# Side-chain replacements in a minibinder against a bacterial MPN domain-containing protein

The target was a bacterial MPN domain-containing protein, of which the sequence used may represent a single domain. Its binding site spanned helices and adjoining loops, with both nonpolar and charged side chains.

Target sequence: MTRPDDVHNLLQAVLAQESRIDQDKEYFWVLLLDNRQCIKVLDLVTLGLVNQSLVHPREVFTRAIAHRCSSIIIAHNHPSGIVRPSDEDIRVTERLQSAGEIIDIKVIDHIITTTRDYYSFKQEGLL

Starting sequence of the 65-residue minibinder: SNDTFDEEYYEFIRMGRDLKALLEENGIKIKNISEKAYKDLAKERGYDPDLAKDMYDLLKAKASQ

The two are predicted to dock like this:
């Protein structure tokens, strides 16, 4: 239902509403999905991180449970314009995926978005 | 390295898997165990009971759906 390019286009539209300074910050979002895997809620988890340590499973999954979601997509932007995931991006994805397996809420993709392109963990075989 | 967030997150996942297996081995469903009992199991196995509360709250809420 929701495709990687749908997430990319949505997030770029959201970022385009921000000031130029704020567009250069890293945002981390959770997309809460309905049972047709359509986006119900776009939730901003963190903004302007020095590191991604503030992305905590408790916060991510509490919101998903409250909305009765069985699946989510996680996403963030790279102001650098380079879509390749960092080692930290890979680790946070693995940790959230593992928590989702325990809780029975699937992380179906992680999307990295830039103004020019996107990277899908699922399309690249990392999910 | 000094990645304290990673260590807490790793314990959270490790504890969640460990206690899930323990409950399954004993035929205990999450809907039938109290928060206190779940935290006591976590504590007995060397896990932080505050992390156990967080995991229990998520599992219990999910099971209520």
């Amino acid at each position: 239902m929701t495709r990687p390019d749908d997430v990319h286009n949505l997030l770029q539209a959201v970022l385009a509403q921000e000031s130029r300074i704020d567009q250069d910050k890293e945002y981390f979002w959770v997309l809460l999905l309905d049972n047709r895997q359509c986006i119900k809620v776009l939730d901003l988890v963190t903004l302007g991180l020095v590191n991604q340590s503030l992305v905590h499973p408790r916060e991510v999954f509490t919101r998903a449970i409250a909305h009765r979601c069985s699946s989510i997509i996680i996403a963030h932007n790279h102001p650098s314009g380079i879509v390749r995931p960092s080692d930290e991006d890979i680790r946070v994805t693995e940790r959230l995926q593992s928590a989702g397996e325990i809780i029975d809420i699937k992380v179906i993709d992680h999307i990295i978005t830039t103004t020019r392109d996107y990277y899908s963990f699922k399309q690249e075989g990392l999910l | 390295s000094n990645d304290t967030f990673d260590e807490e997150y790793y314990e959270f996942i490790r504890m969640g898997r460990d206690l899930k297996a323990l409950l399954e081995e004993n035929g205990i469903k999450i809907k039938n165990i109290s928060e206190k009992a779940y935290k006591d199991l976590a504590k007995e196995r060397g896990y932080d009971p505050d992390l156990a509360k967080d995991m229990y709250d998520l599992l219990k809420a999910k099971a209520s759906q």

Helix 1 of the binder lay against target Pro57, Arg95 and their neighbours, while helix 3 met target Arg58, Ile65, Ile102 and Ile103. All structures and binding effects described here were computed, and none was measured. Each design made one replacement in the binder and was compared with the parent sequence, meaning the best design up to that point.

## p.Met55Leu

Binder Met55, in helix 3, rested against target Ile102. With leucine in its place, predicted binding was essentially unchanged, and the parent sequence was kept. Leucine also reached target Ile102, suggesting that either nonpolar side chain could serve.

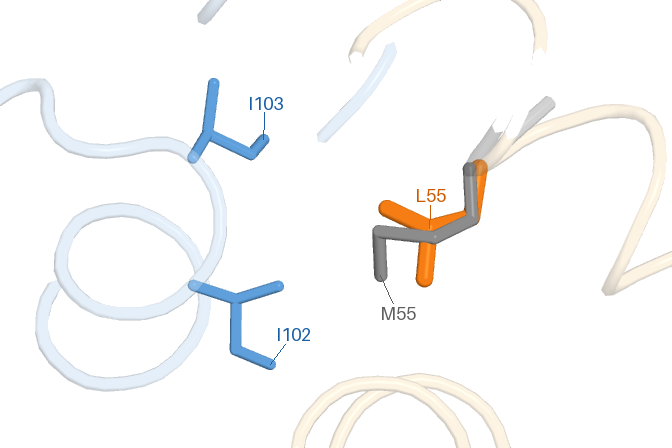
The p.Met55Leu site, with the old side chain in gray, the new one in orange, and target Ile102 and Ile103 in blue. Dashes in these pictures mark polar contacts in a single prediction; only those that persist from model to model count as bonds in the text.

## p.Leu58Phe

Phenylalanine replaced binder Leu58, which sat among target Phe61, Thr62 and Ile103. Computed binding went down, so leucine stayed. No reliable bound arrangement emerged, although the ring may have been too bulky for this space.

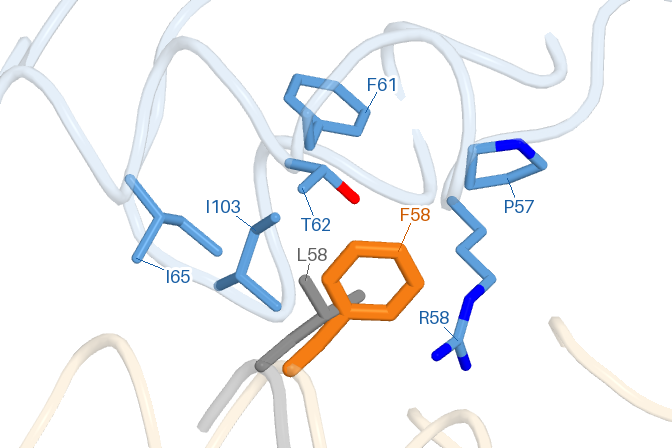
The p.Leu58Phe site with target Phe61, Thr62 and Ile103.

## p.Leu58Val

The same leucine, touching target Phe61, Thr62 and Ile103, was next changed to valine. This design was expected to be a weaker binder and was set aside. Its placement on the target was uncertain, but losses with both a larger and a smaller residue suggested a need for leucine's particular shape.

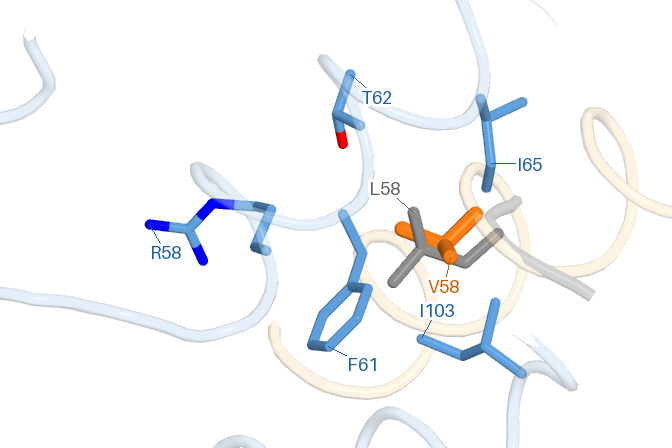
The p.Leu58Val site with target Phe61, Thr62 and Ile103.

## p.Leu59Phe

Binder Leu59, which lay on target Ile102 and Ile103, became phenylalanine. Predicted binding was reduced, and leucine was retained. The complex could not be modelled with confidence, so a poor fit of the rigid ring against the two isoleucines remained conjecture.

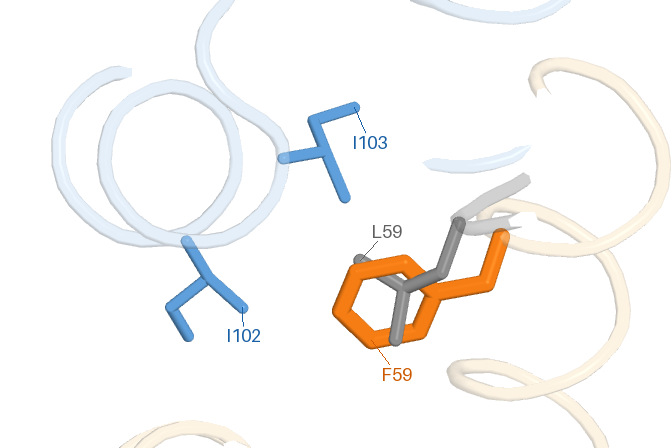
Target Ile102 and Ile103 beside p.Leu59Phe.

## p.Tyr9Ala

In helix 1, alanine replaced binder Tyr9, which leaned on target Pro57 and Arg95. Computed binding went up sharply, and this design became the parent sequence. Alanine only grazed target His56, Pro57 and Arg95. Binder Phe12 gained contact with target His56, while binder Asp6 and Ile13 lost some contacts. Tyrosine's bulk had probably hindered the seating of the helix.

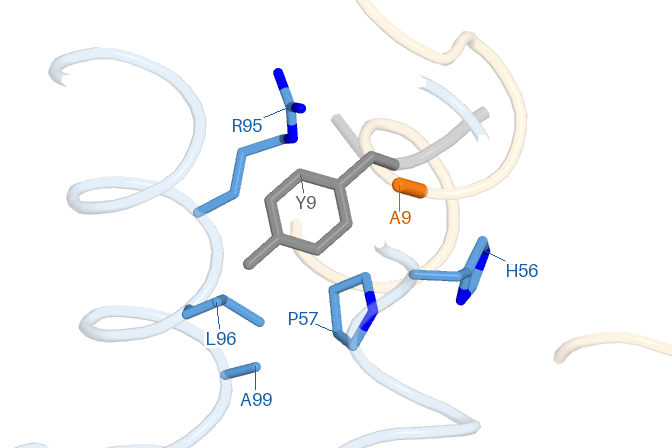
The p.Tyr9Ala site with target His56, Pro57 and Arg95.

## p.Asp6Glu

Binder Asp6, now just brushing target Ser53 and Arg95, was lengthened to glutamate. Predicted binding stayed about level, and aspartate was kept. Glutamate formed salt bridges with target Arg91 and Arg95, but the cost of ordering a longer side chain may have offset them.

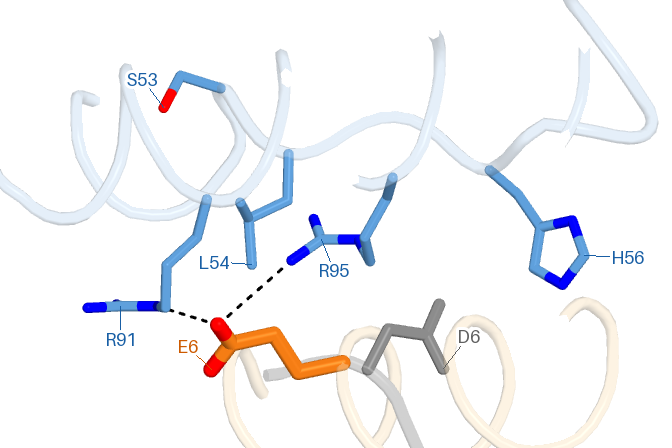
Target Ser53, Arg91 and Arg95 around p.Asp6Glu.

## p.Phe5Leu

Leucine took the place of binder Phe5, which had no consistent target contact in the parent sequence. Computed binding hardly moved, and the replacement was not adopted. The leucine touched target Leu54, apparently to little benefit.

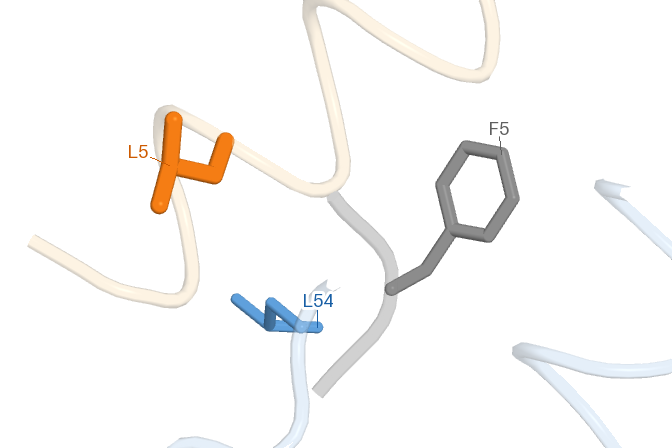
The p.Phe5Leu site with target Leu54, the old binder overlaid on the new pose.

## p.Phe12Gln

Binder Phe12, lying against target His56 and Pro57, was changed to glutamine. The design was expected to be a much weaker binder and was dropped. Glutamine found no lasting partner, and binder Leu58 lost contact with target Thr62. Despite contacts gained elsewhere in helix 1, a polar amide seemed unable to substitute for the ring's broad nonpolar surface.

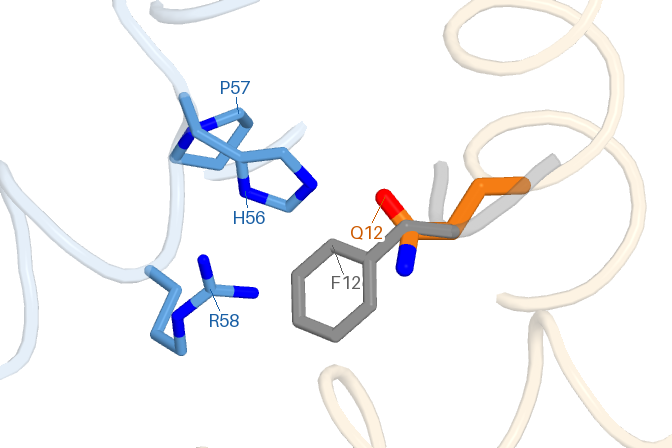
The p.Phe12Gln site with target His56, Pro57 and Arg58.

## p.Leu59Glu

Glutamate replaced binder Leu59, the neighbour of target Ile102 and Ile103. Predicted binding was greatly reduced, so the parent sequence stood. There was no trustworthy model of the contacts, but burying a charge against isoleucines would probably be costly. Together with the phenylalanine result, this pointed to a preference for an aliphatic residue.

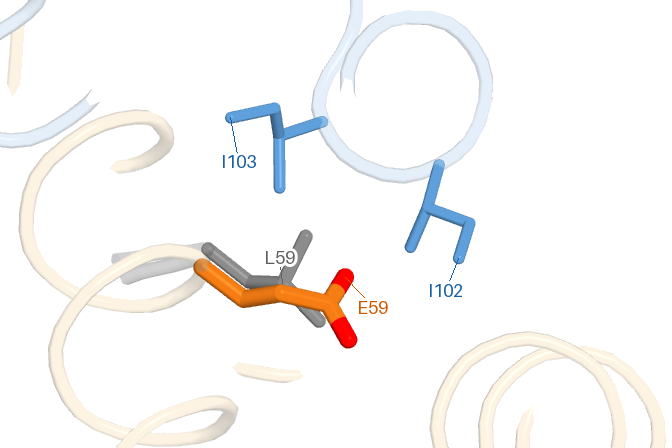
Target Ile102 and Ile103 beside p.Leu59Glu.

## p.Lys62Val

Binder Lys62, in helix 3, stretched across target Ile65, Ile103, Asp104 and Ile105 before its replacement by valine. Computed binding fell, and lysine was retained. Valine reached only target Ile65, which binder Ala61 now also touched. Lysine's long hydrocarbon stem likely covered surface beyond the reach of a short, branched residue.

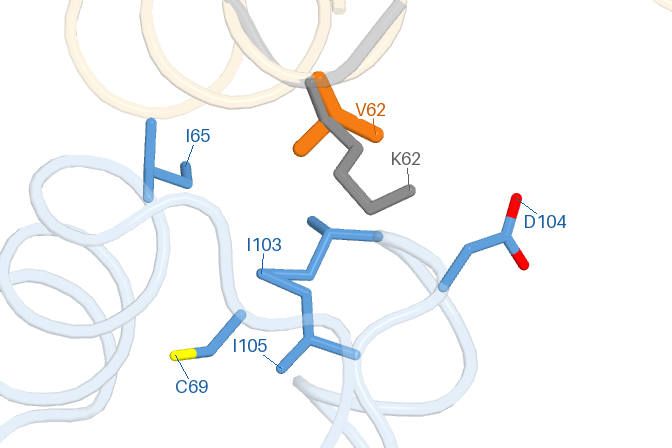
The p.Lys62Val site with target Ile65, Ile103, Asp104 and Ile105.

## p.Asp3Lys

Lysine reversed the charge of binder Asp3, which had no regular partner on the target. Predicted binding was much the same, and the parent sequence was kept. Lysine did not engage the target either, consistent with a position outside the interface.

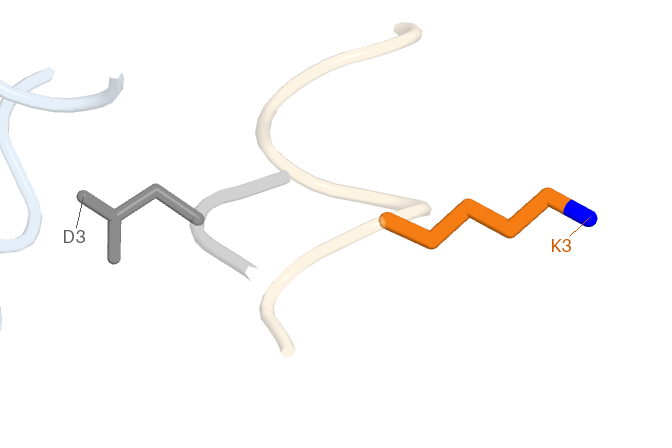
The p.Asp3Lys site, the old binder overlaid on the new pose, with no target residue near enough to draw.

## p.Ala9Asp

Binder Ala9, in light contact with target His56, Pro57 and Arg95, became aspartate. Predicted binding was improved, and the replacement was carried forward. Aspartate rested on target Pro57 and formed a salt bridge with target Arg58, plausibly supplying a complementary charge without tyrosine's bulk. Elsewhere, binder Lys62 paired with target Asp104, and binder Phe12 parted from target His56.

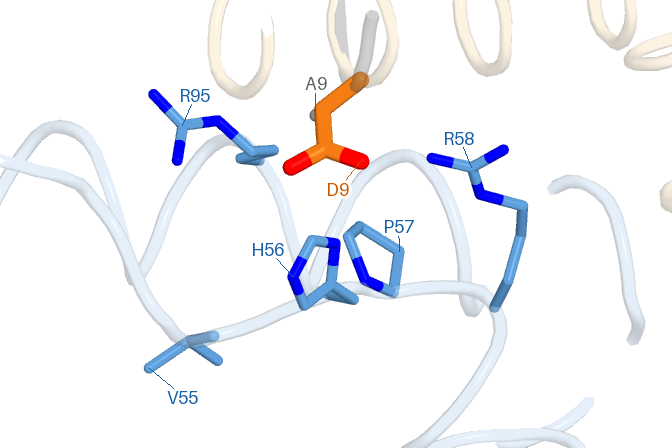
Target His56, Pro57, Arg58 and Arg95 around p.Ala9Asp.

## p.Tyr10Asp

Aspartate replaced binder Tyr10, which made no persistent contact with the target. Computed binding went up, giving a new parent sequence. Binder Asp10 formed a salt bridge with target Arg95, which binder Asp6 now touched as well. The charge pairing appeared to outweigh some lost packing, including that of binder Phe12 on target Pro57 and binder Ile13 on target Ala99.

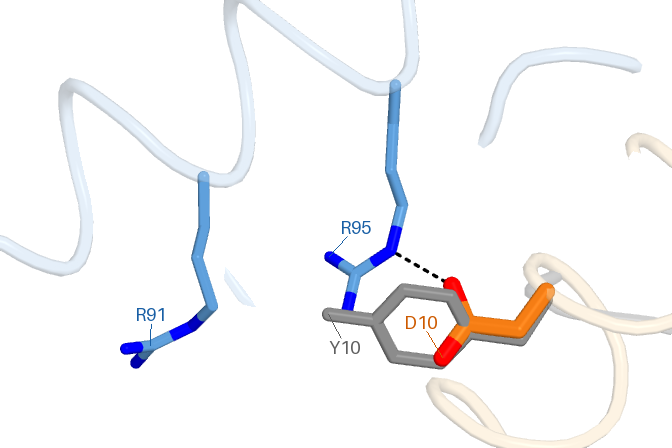
The p.Tyr10Asp site with target Arg91 and Arg95.

## p.Ile13Tyr

Binder Ile13, by then resting on target Arg95, was changed to tyrosine. A far weaker binder was predicted, and isoleucine stayed. The bound geometry was too uncertain to explain the loss, though a large ring may have crowded the opposing target helix.

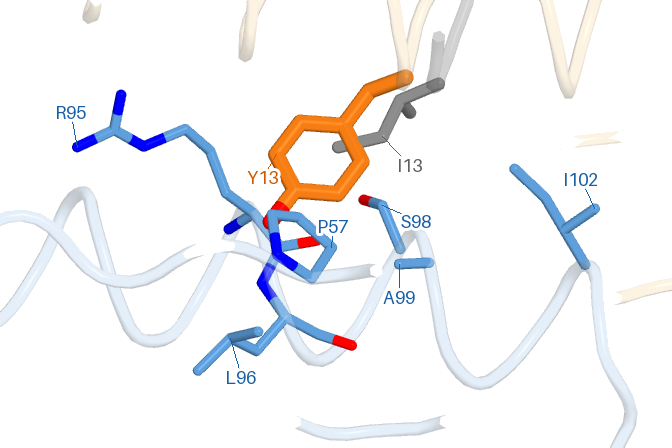
Target Arg95, Ser98, Ala99 and Ile102 around p.Ile13Tyr.

## p.Phe5Pro

Proline replaced binder Phe5, which in this parent sequence touched target His56. Computed binding showed no clear change, and phenylalanine was kept. Proline only skimmed target His56, while binder Phe12 regained target Pro57. As with leucine earlier, the result suggested a tolerant position near the start of the helix.

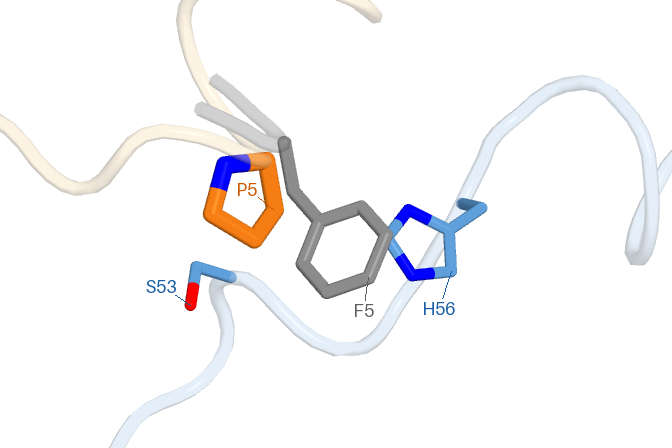
The p.Phe5Pro site with target Ser53 and His56.

## p.Asp9Tyr

Tyrosine was restored in place of binder Asp9, which touched target His56 and Pro57, hydrogen-bonded to that histidine and paired with target Arg58. Computed binding dropped steeply, so aspartate remained. Tyrosine contacted target Val55, His56, Pro57 and Arg95, with hydrogen bonds to the backbone of the first two. However, target Arg58 lost its salt bridges to binder positions 8 and 9 and its contact with binder Phe12. The ring's bulk and the missing charge probably both contributed.

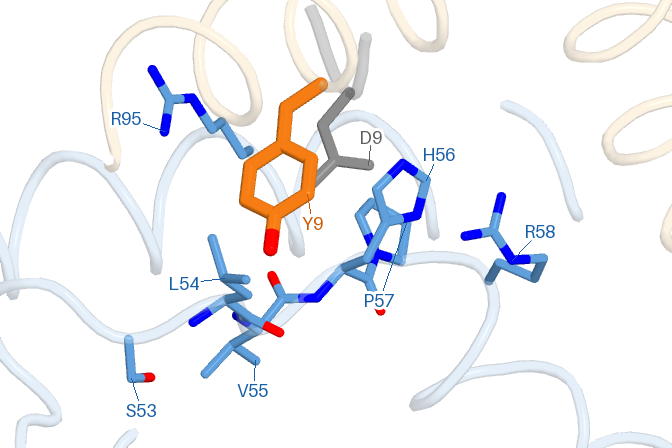
Target Val55, His56, Pro57, Arg58 and Arg95 around p.Asp9Tyr.

## The combination of p.Tyr9Asp and p.Tyr10Asp

The best design overall carried aspartate at binder positions 9 and 10. It was expected to be a much stronger binder than the starting sequence, and its interface was modelled with confidence.

Final sequence: SNDTFDEEDDEFIRMGRDLKALLEENGIKIKNISEKAYKDLAKERGYDPDLAKDMYDLLKAKASQ

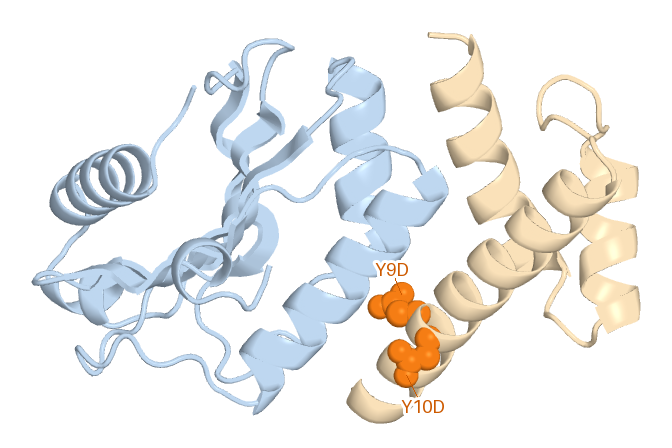
The whole final complex, with the target in pale blue, the binder in pale orange, and the side chains from p.Tyr9Asp and p.Tyr10Asp as orange spheres.

In helix 1, the predictions favored small acidic residues at binder positions 9 and 10, facing target Arg58 and Arg95, alongside nonpolar phenylalanine at 12 and isoleucine at 13. In helix 3, they favored leucines at 58 and 59 against the patch around target Ile102 and Ile103, with a long side chain such as lysine at 62. Binder Arg17 hydrogen-bonded to target Ser98 and binder Asp54 paired with target Arg58, but neither was varied. Binder positions 3, 5, 6 and 55 tolerated the replacements tried.

On the binder, the predictions argued against tyrosine at 9 or 13, phenylalanine at 58 or 59, shortening to valine at 58 or 62, and polar or charged residues such as glutamine at 12 and glutamate at 59.